Side-chain swaps in a minibinder for a PepSY domain

How does a small protein grip a surface rich in charged and polar side chains, which water already serves well? This site on a PepSY domain-containing protein from Pseudomonadota presents a helical face beside a strand rich in basic residues. A binder must replace the hydrogen bonds of displaced water while covering what nonpolar surface there is. All structures and binding outcomes here are computed, not measured.

Target sequence: MKTRHLLAALALAPAFAFAHGDIKCDVPKAEWQPQTALQAKLEKDGWKKVRKVKVENGCYEVYGFDENNKRAEKFYNPKTFELVNEVKKP

Starting 90-residue minibinder: MKKRYFSIQLTAEYTDKKGNLYRSIYAWYPKEESSYYVGTIRNGKVSFYYDVEEPISEETEAKIVKAYREAIKKGIPDSEIEFSIHEYEE

Here is the predicted structure of the unmutated complex.
Amino acid sequence: MKTRHLLAALALAPAFAFAHGDIKCDVPKAEWQPQTALQAKLEKDGWKKVRKVKVENGCYEVYGFDENNKRAEKFYNPKTFELVNEVKKP
Amino acid sequence: MKKRYFSIQLTAEYTDKKGNLYRSIYAWYPKEESSYYVGTIRNGKVSFYYDVEEPISEETEAKIVKAYREAIKKGIPDSEIEFSIHEYEE
């Protein structure tokens, strides 16, 4: 019995939330690499923990702990895996 | 009545500085377009974390271990093991 999943299913209201401006990735879906490839790359590149990867505004939005073991929220191009933006303000 | 469809995905394997072989286990929820970390395979041993954002059931954990061990028995190279285990929740 899993009641927690009901709460997640009703979270369409954040569709109005803008991640501080117009973070967008204009990549046709046919050119996307799988998110598991991004997860592996970030772990290999030194992220201490990749907790969550979410598709947002045509980008991969990654939550976790970065190379310095700091909480991070970064956006990546889903084709090139280049960093598009990050939330850095303490 | 509501069902939450998800699949299990593995990252590519990487080696840490101590020589341990890791790959991460993620639960992919296609309707939310989100992937959540649920566990690790370290040196061929499957482990799951319970203090995670979207924990999976013990029944699903057992299916993952069984599917992983079956892939190994079939001689599938560890680096090529990928599988889908679909679960529904109410």

Each step alters the parent sequence, the best binder so far, which stays in place unless a replacement is stated. Residues are the binder's unless identified as the target's.

Does swapping Glu33 to His affect binding? It seems to: predicted binding weakens. Glu33, on the fourth strand, makes a backbone hydrogen bond with the target's Val55 and rests against it. With histidine, no reliable complex emerges, so the ring may fit this strand pairing poorly.

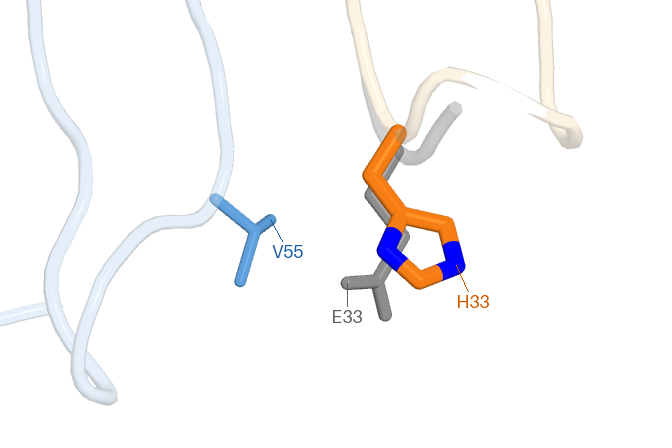
Glu33 to His beside the target's Val55, with the old side chain gray, the new one orange and target residues blue. Dashes in these pictures mark polar contacts in a single prediction; only those that persist from model to model count as bonds in the text.

Is Thr11 to Tyr bad news for binding? Yes, predicted binding suffers greatly. The loop residue Thr11 lies against Gln39 and Ala40 of the target's helix. The tyrosine variant cannot be placed with confidence, perhaps because a large ring crowds a spot that suits a small side chain.

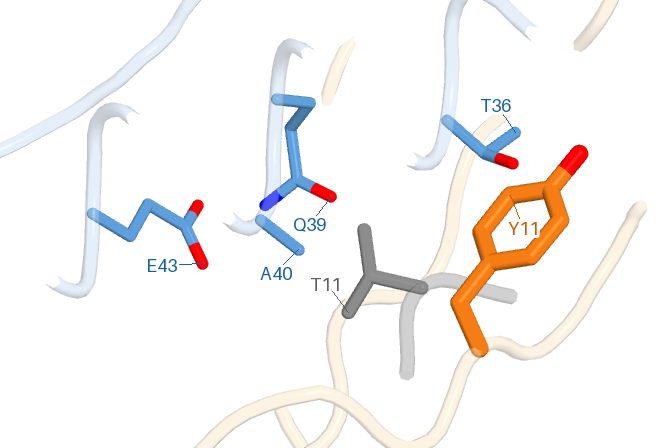
Thr11 to Tyr, with the target's Thr36, Gln39, Ala40 and Glu43.

Do Arg4 to Tyr and Glu33 to Asp together make a stronger binder? No, the variant is predicted to bind about as well. Position 4 has no lasting target contact either way. Asp33 keeps the hold on the target's Val55 and adds a salt bridge to its Lys29, while Ser34 meets its Lys54. Losses may offset these gains: Gln9 and Trp28 let go of the target's Gln35, and Glu53 of its Arg51.

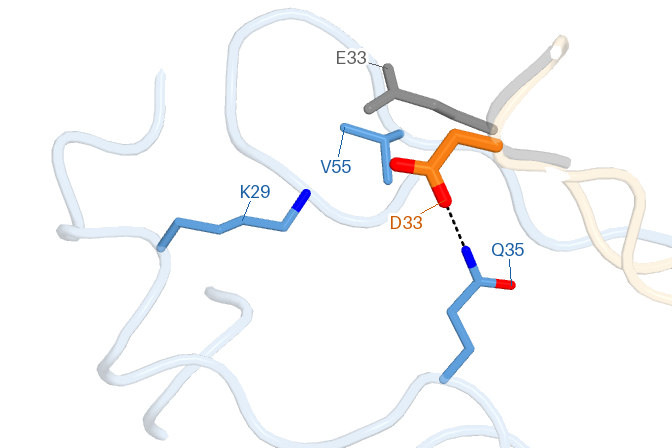
Glu33 to Asp, with the target's Lys29, Gln35 and Val55.

Does Trp28 to Asn change how the binder binds? Apparently so: modelled binding weakens. Trp28, on the third strand, leans on the target's Gln35. Asparagine leaves the binding arrangement uncertain, plausibly because a small amide cannot replace the broad indole surface.

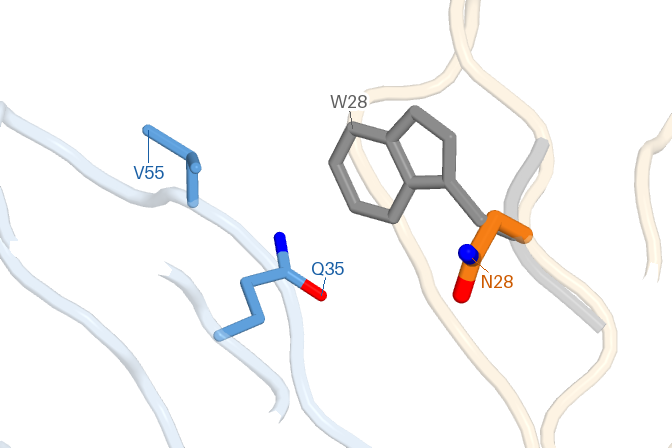
Trp28 to Asn, with the target's Gln35 and Val55.

Is Leu10 to Pro bad for binding? Yes, predicted binding suffers. Leu10, on the first strand, only grazes the target's Thr36, yet proline yields no dependable complex. Proline lacks a backbone amide hydrogen and may distort the strand, although losing leucine could itself be the cost.

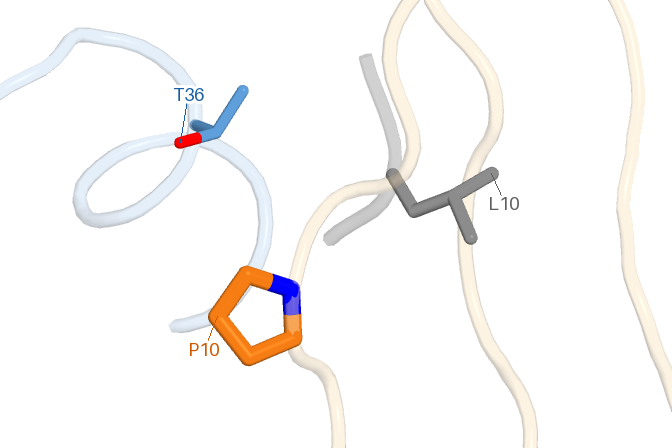
Leu10 to Pro, overlaid on the parent's pose, with the target's Thr36.

Is the Glu33 to Gln variant a stronger binder? No, its expected binding is about the same. Glutamine preserves both the backbone hydrogen bond and the packing with the target's Val55. It has glutamate's shape without the charge, suggesting that the charge is dispensable here.

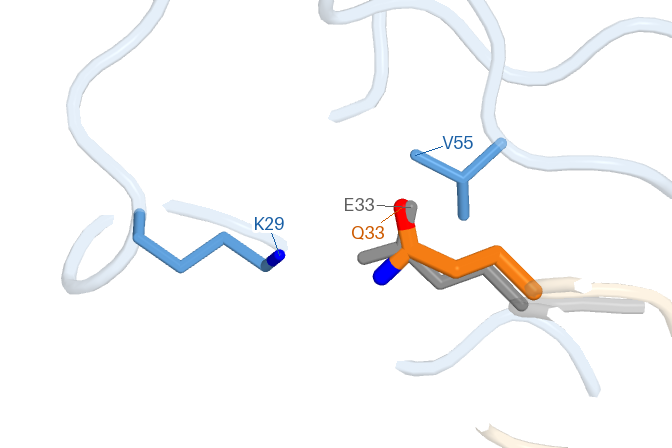
Glu33 to Gln, with the target's Lys29 and Val55.

Does Leu10 to Asn affect binding? It seems to: computed binding falls. Leucine's light touch on the target's Thr36 gives way to an uncertain placement. Such a faint contact hardly explains the loss, so leucine may instead support the binder's own fold.

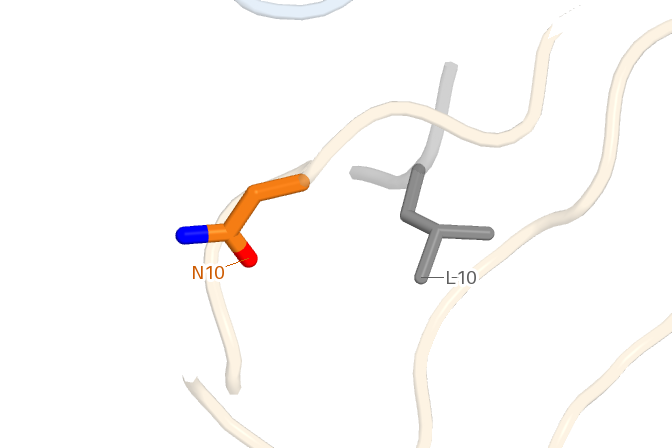
Leu10 to Asn, with no target residue near enough to draw.

Is Trp28 to Arg, together with Glu54 to Arg, bad news? Yes, predicted binding suffers. In the parent sequence, Trp28 covers the target's Gln35, while the loop residue Glu54 has no persistent partner. The variant finds no convincing position. Added positive charge may suit this basic site poorly, but neither swap can be blamed alone.

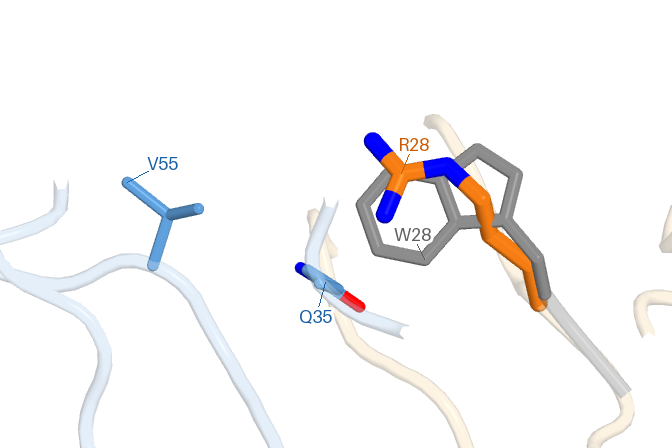
Trp28 to Arg, with the target's Gln35 and Val55.

Is the Ala12 to Pro variant a stronger binder? Yes, it is predicted to be much stronger, and it becomes the parent sequence. Alanine only brushes the target's Ala40, whereas proline nestles against its Thr36, Ala37 and Ala40. The ring probably complements these small helix residues and may also stiffen the loop. The gain comes despite Glu53 losing its salt bridge to the target's Lys52.

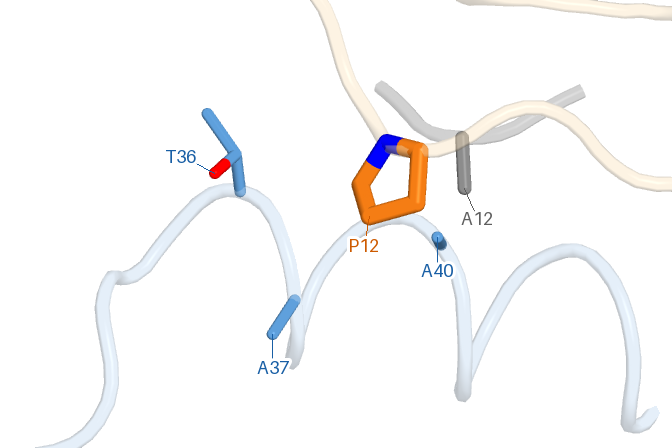
Ala12 to Pro, with the target's Thr36, Ala37 and Ala40.

Do Glu13 to Ala and Ala27 to Thr affect binding? They seem to: modelled binding improves, and both join the parent sequence. Neither loop position 13 nor strand position 27 holds a steady contact with the target, before or after. The contacts do not explain the gain, and either swap or both could be responsible.

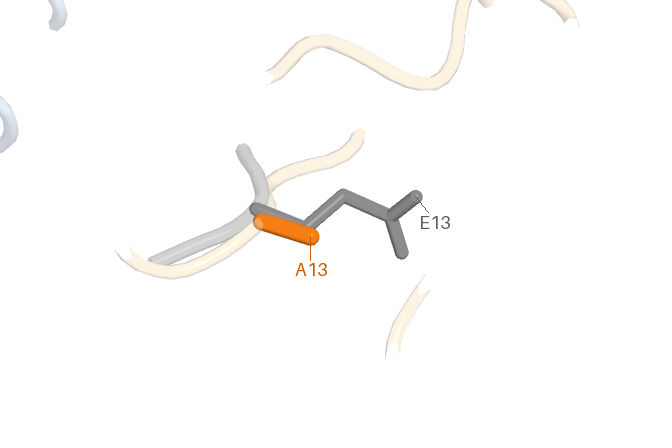
Glu13 to Ala, with no target residue close enough to show.

Are Gln9 to Ile and Trp28 to His bad for binding? Yes, predicted binding drops sharply. Ile9 still lies against the target's Thr36 but cannot make glutamine's hydrogen bond to its Gln35, which His28 scarcely reaches. Ser35 picks up a hydrogen bond to that same residue, apparently without making up the difference. The effects of the swaps cannot be separated.

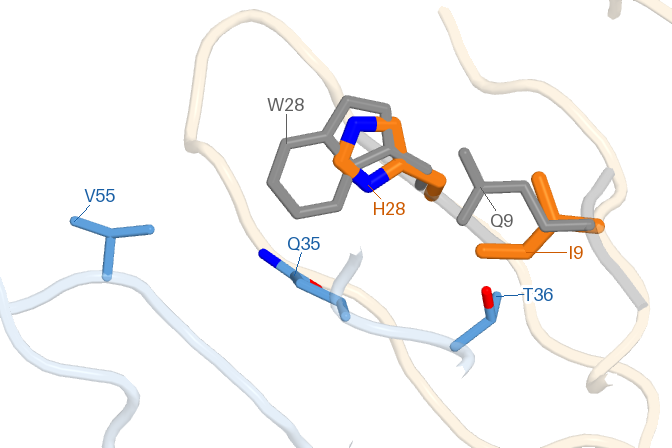
Gln9 to Ile and Trp28 to His, with the target's Gln35, Thr36 and Val55.

Does Tyr36 to Phe make a stronger binder? No, it is expected to bind about as well. Either ring, projecting from the fourth strand, rests on the target's Lys52, so the hydroxyl appears to add little.

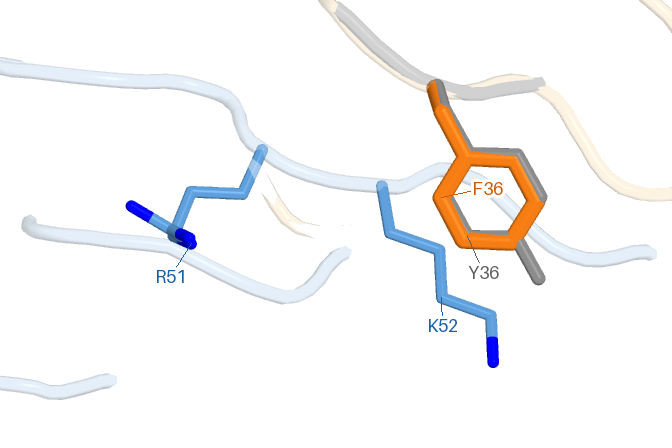
Tyr36 to Phe, with the target's Arg51 and Lys52.

Does Pro12 to Arg alter binding? It appears to: predicted binding weakens. Proline's fit against the target's Thr36, Ala37 and Ala40 shrinks to a glancing contact with that alanine. Thr11 also comes off the target's Gln39, and Tyr26 stops packing against its Val50. A long, flexible side chain probably seats the loop less well.

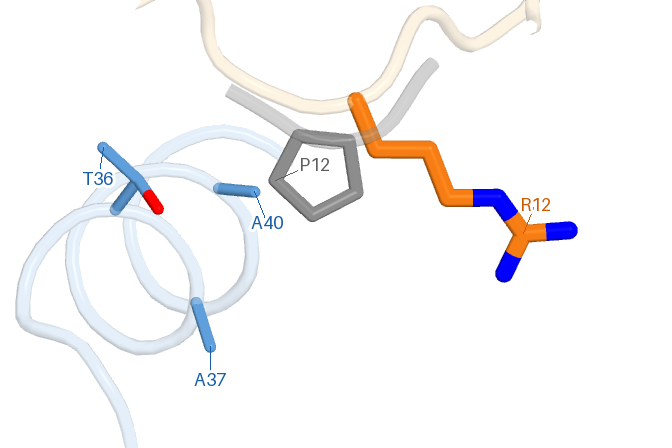
Pro12 to Arg, with the target's Thr36, Ala37 and Ala40.

Are Tyr26 to Asn and Trp28 to Leu bad news? Yes, computed binding suffers badly. From the third strand, Tyr26 lies against the target's Gln39 and Val50 and hydrogen-bonds to its Glu43 and Val50 backbone, while Trp28 covers its Gln35. Neither replacement keeps a stable contact. The binder shifts, Gln9 loses its contacts, and Thr11 leaves the target's Ala40. The aromatic pair probably anchors the sheet, though each residue's share is unresolved.

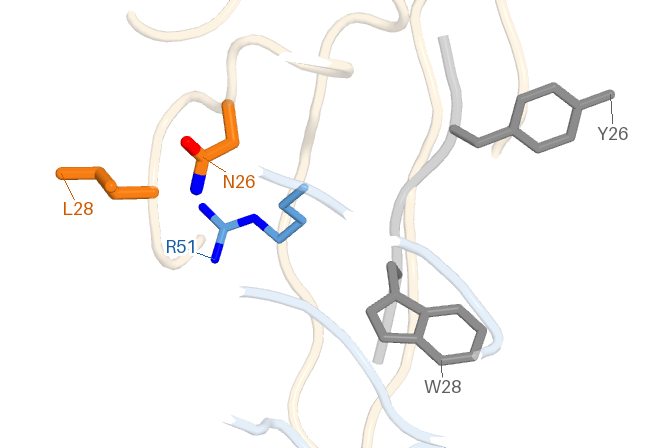
Tyr26 to Asn and Trp28 to Leu, with the old binder overlaid on the new pose and the target's Arg51 drawn.

Is the Glu53 to Asp variant a stronger binder? No, predicted binding is about level. The shorter acid still reaches from its loop to form a salt bridge with the target's Arg51, so either length seems to serve. Asp51 gains a backbone hydrogen bond to that arginine, while Thr11 loses touch with the target's Gln39.

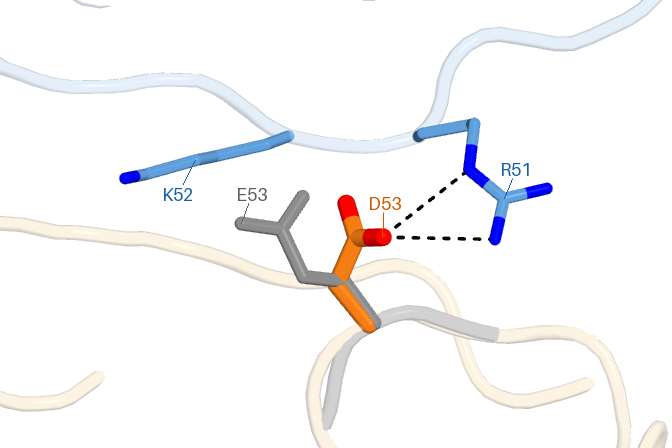
Glu53 to Asp, with the old binder overlaid on the new pose beside the target's Arg51 and Lys52.

Does Tyr22 to Ile affect binding? It seems to: predicted binding improves, and the swap enters the parent sequence. Tyr22, on the third strand, skims the target's Glu43, while isoleucine has no lasting contact. Tyr14 takes over from Pro12 against the target's Ala40. The benefit may be indirect, perhaps reflecting isoleucine's preference for strands.

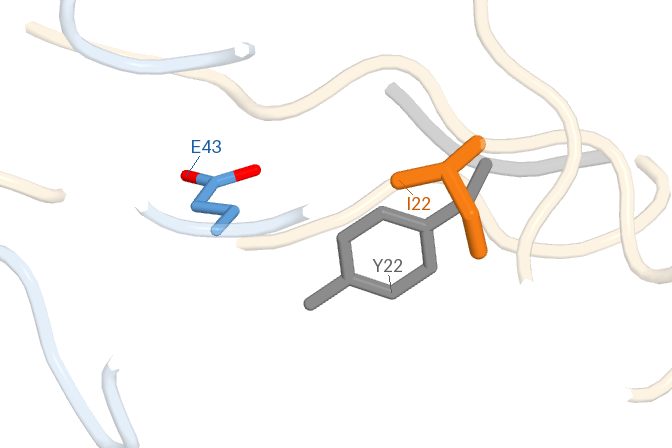
Tyr22 to Ile, with the target's Glu43.

Is Pro12 to Met bad for binding? Yes, modelled binding falls steeply. Proline now sits against the target's Thr36 and Ala37, and methionine gives no trustworthy complex. Nonpolar character alone seems insufficient, which points to proline's compact shape or its restraint of the backbone.

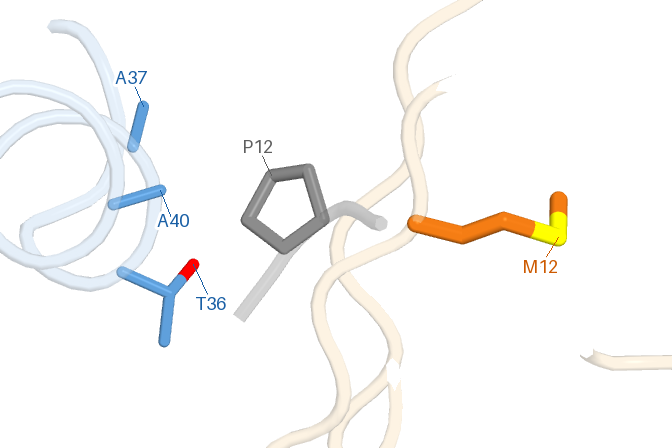
Pro12 to Met, overlaid on the parent's pose, with the target's Thr36, Ala37 and Ala40.

Do Glu33 to Ile and Asp51 to Glu make a stronger binder? No, it is predicted to be far weaker. In the parent sequence, Glu33 pairs with the target's Val55, and the loop residue Asp51 forms a salt bridge with its Arg51. The variant has no reliable placement. The swaps may disturb opposite ends of the strand pairing, but neither is tested alone.

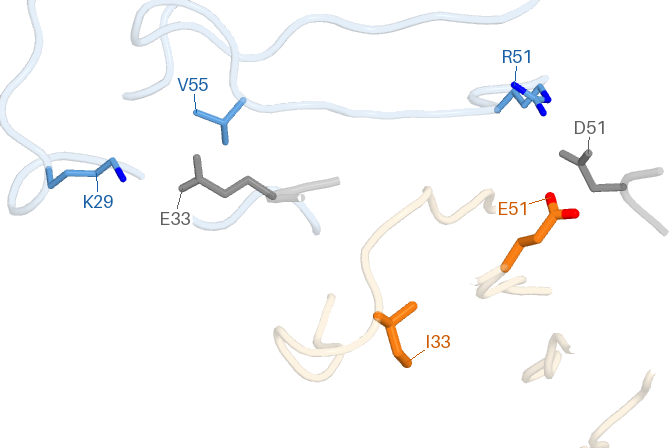
Glu33 to Ile and Asp51 to Glu, overlaid on the parent's pose, with the target's Lys29, Arg51 and Val55.

Does Leu10 to Val affect binding? It seems to: expected binding weakens. Both residues just graze the target's Thr36, but with valine, neighboring Thr11 slips off its Gln39. As with proline and asparagine, the result suggests that leucine helps position the adjoining loop.

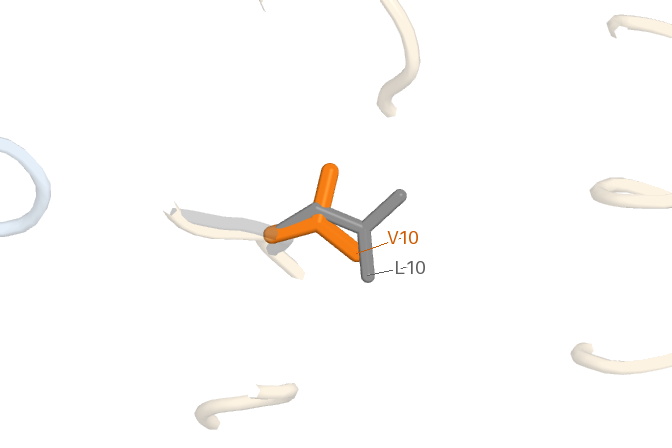
Leu10 to Val, with no target residue within drawing range.

The best design overall carries Ala12 to Pro, Glu13 to Ala, Tyr22 to Ile and Ala27 to Thr, and is predicted to bind far better than the start.

Final sequence: MKKRYFSIQLTPAYTDKKGNLIRSIYTWYPKEESSYYVGTIRNGKVSFYYDVEEPISEETEAKIVKAYREAIKKGIPDSEIEFSIHEYEE

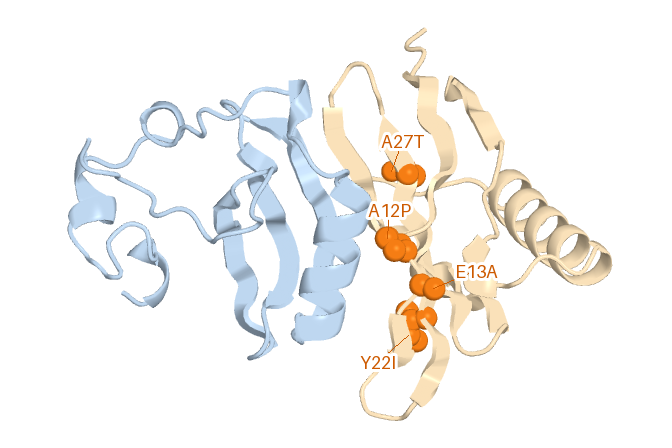
The whole final complex, with the target pale blue, the binder pale orange and side chains that differ from the start as orange spheres.

Against the target's helix, the predictions favor a compact loop with Thr11 and Pro12, backed by Leu10. They also favor large aromatics at positions 26 and 28, with Gln9 hydrogen-bonding to the target's Gln35, and Tyr14, Ser24 and Tyr26 to its Glu43. Ile22 and the pair of Ala13 and Thr27 are preferred without steady contacts of their own.

Along the target's strand, the models pair the backbone of positions 33, 35 and 37 with its Val55, Val53 and Arg51. They accept Glu, Gln or probably Asp at 33 and Tyr or Phe at 36, and place acids at 51 and 53 beside the target's Arg51. The predictions argue against a bulky ring at 11, long flexible chains at 12, histidine at 33, and giving up Leu10 or the aromatic pair.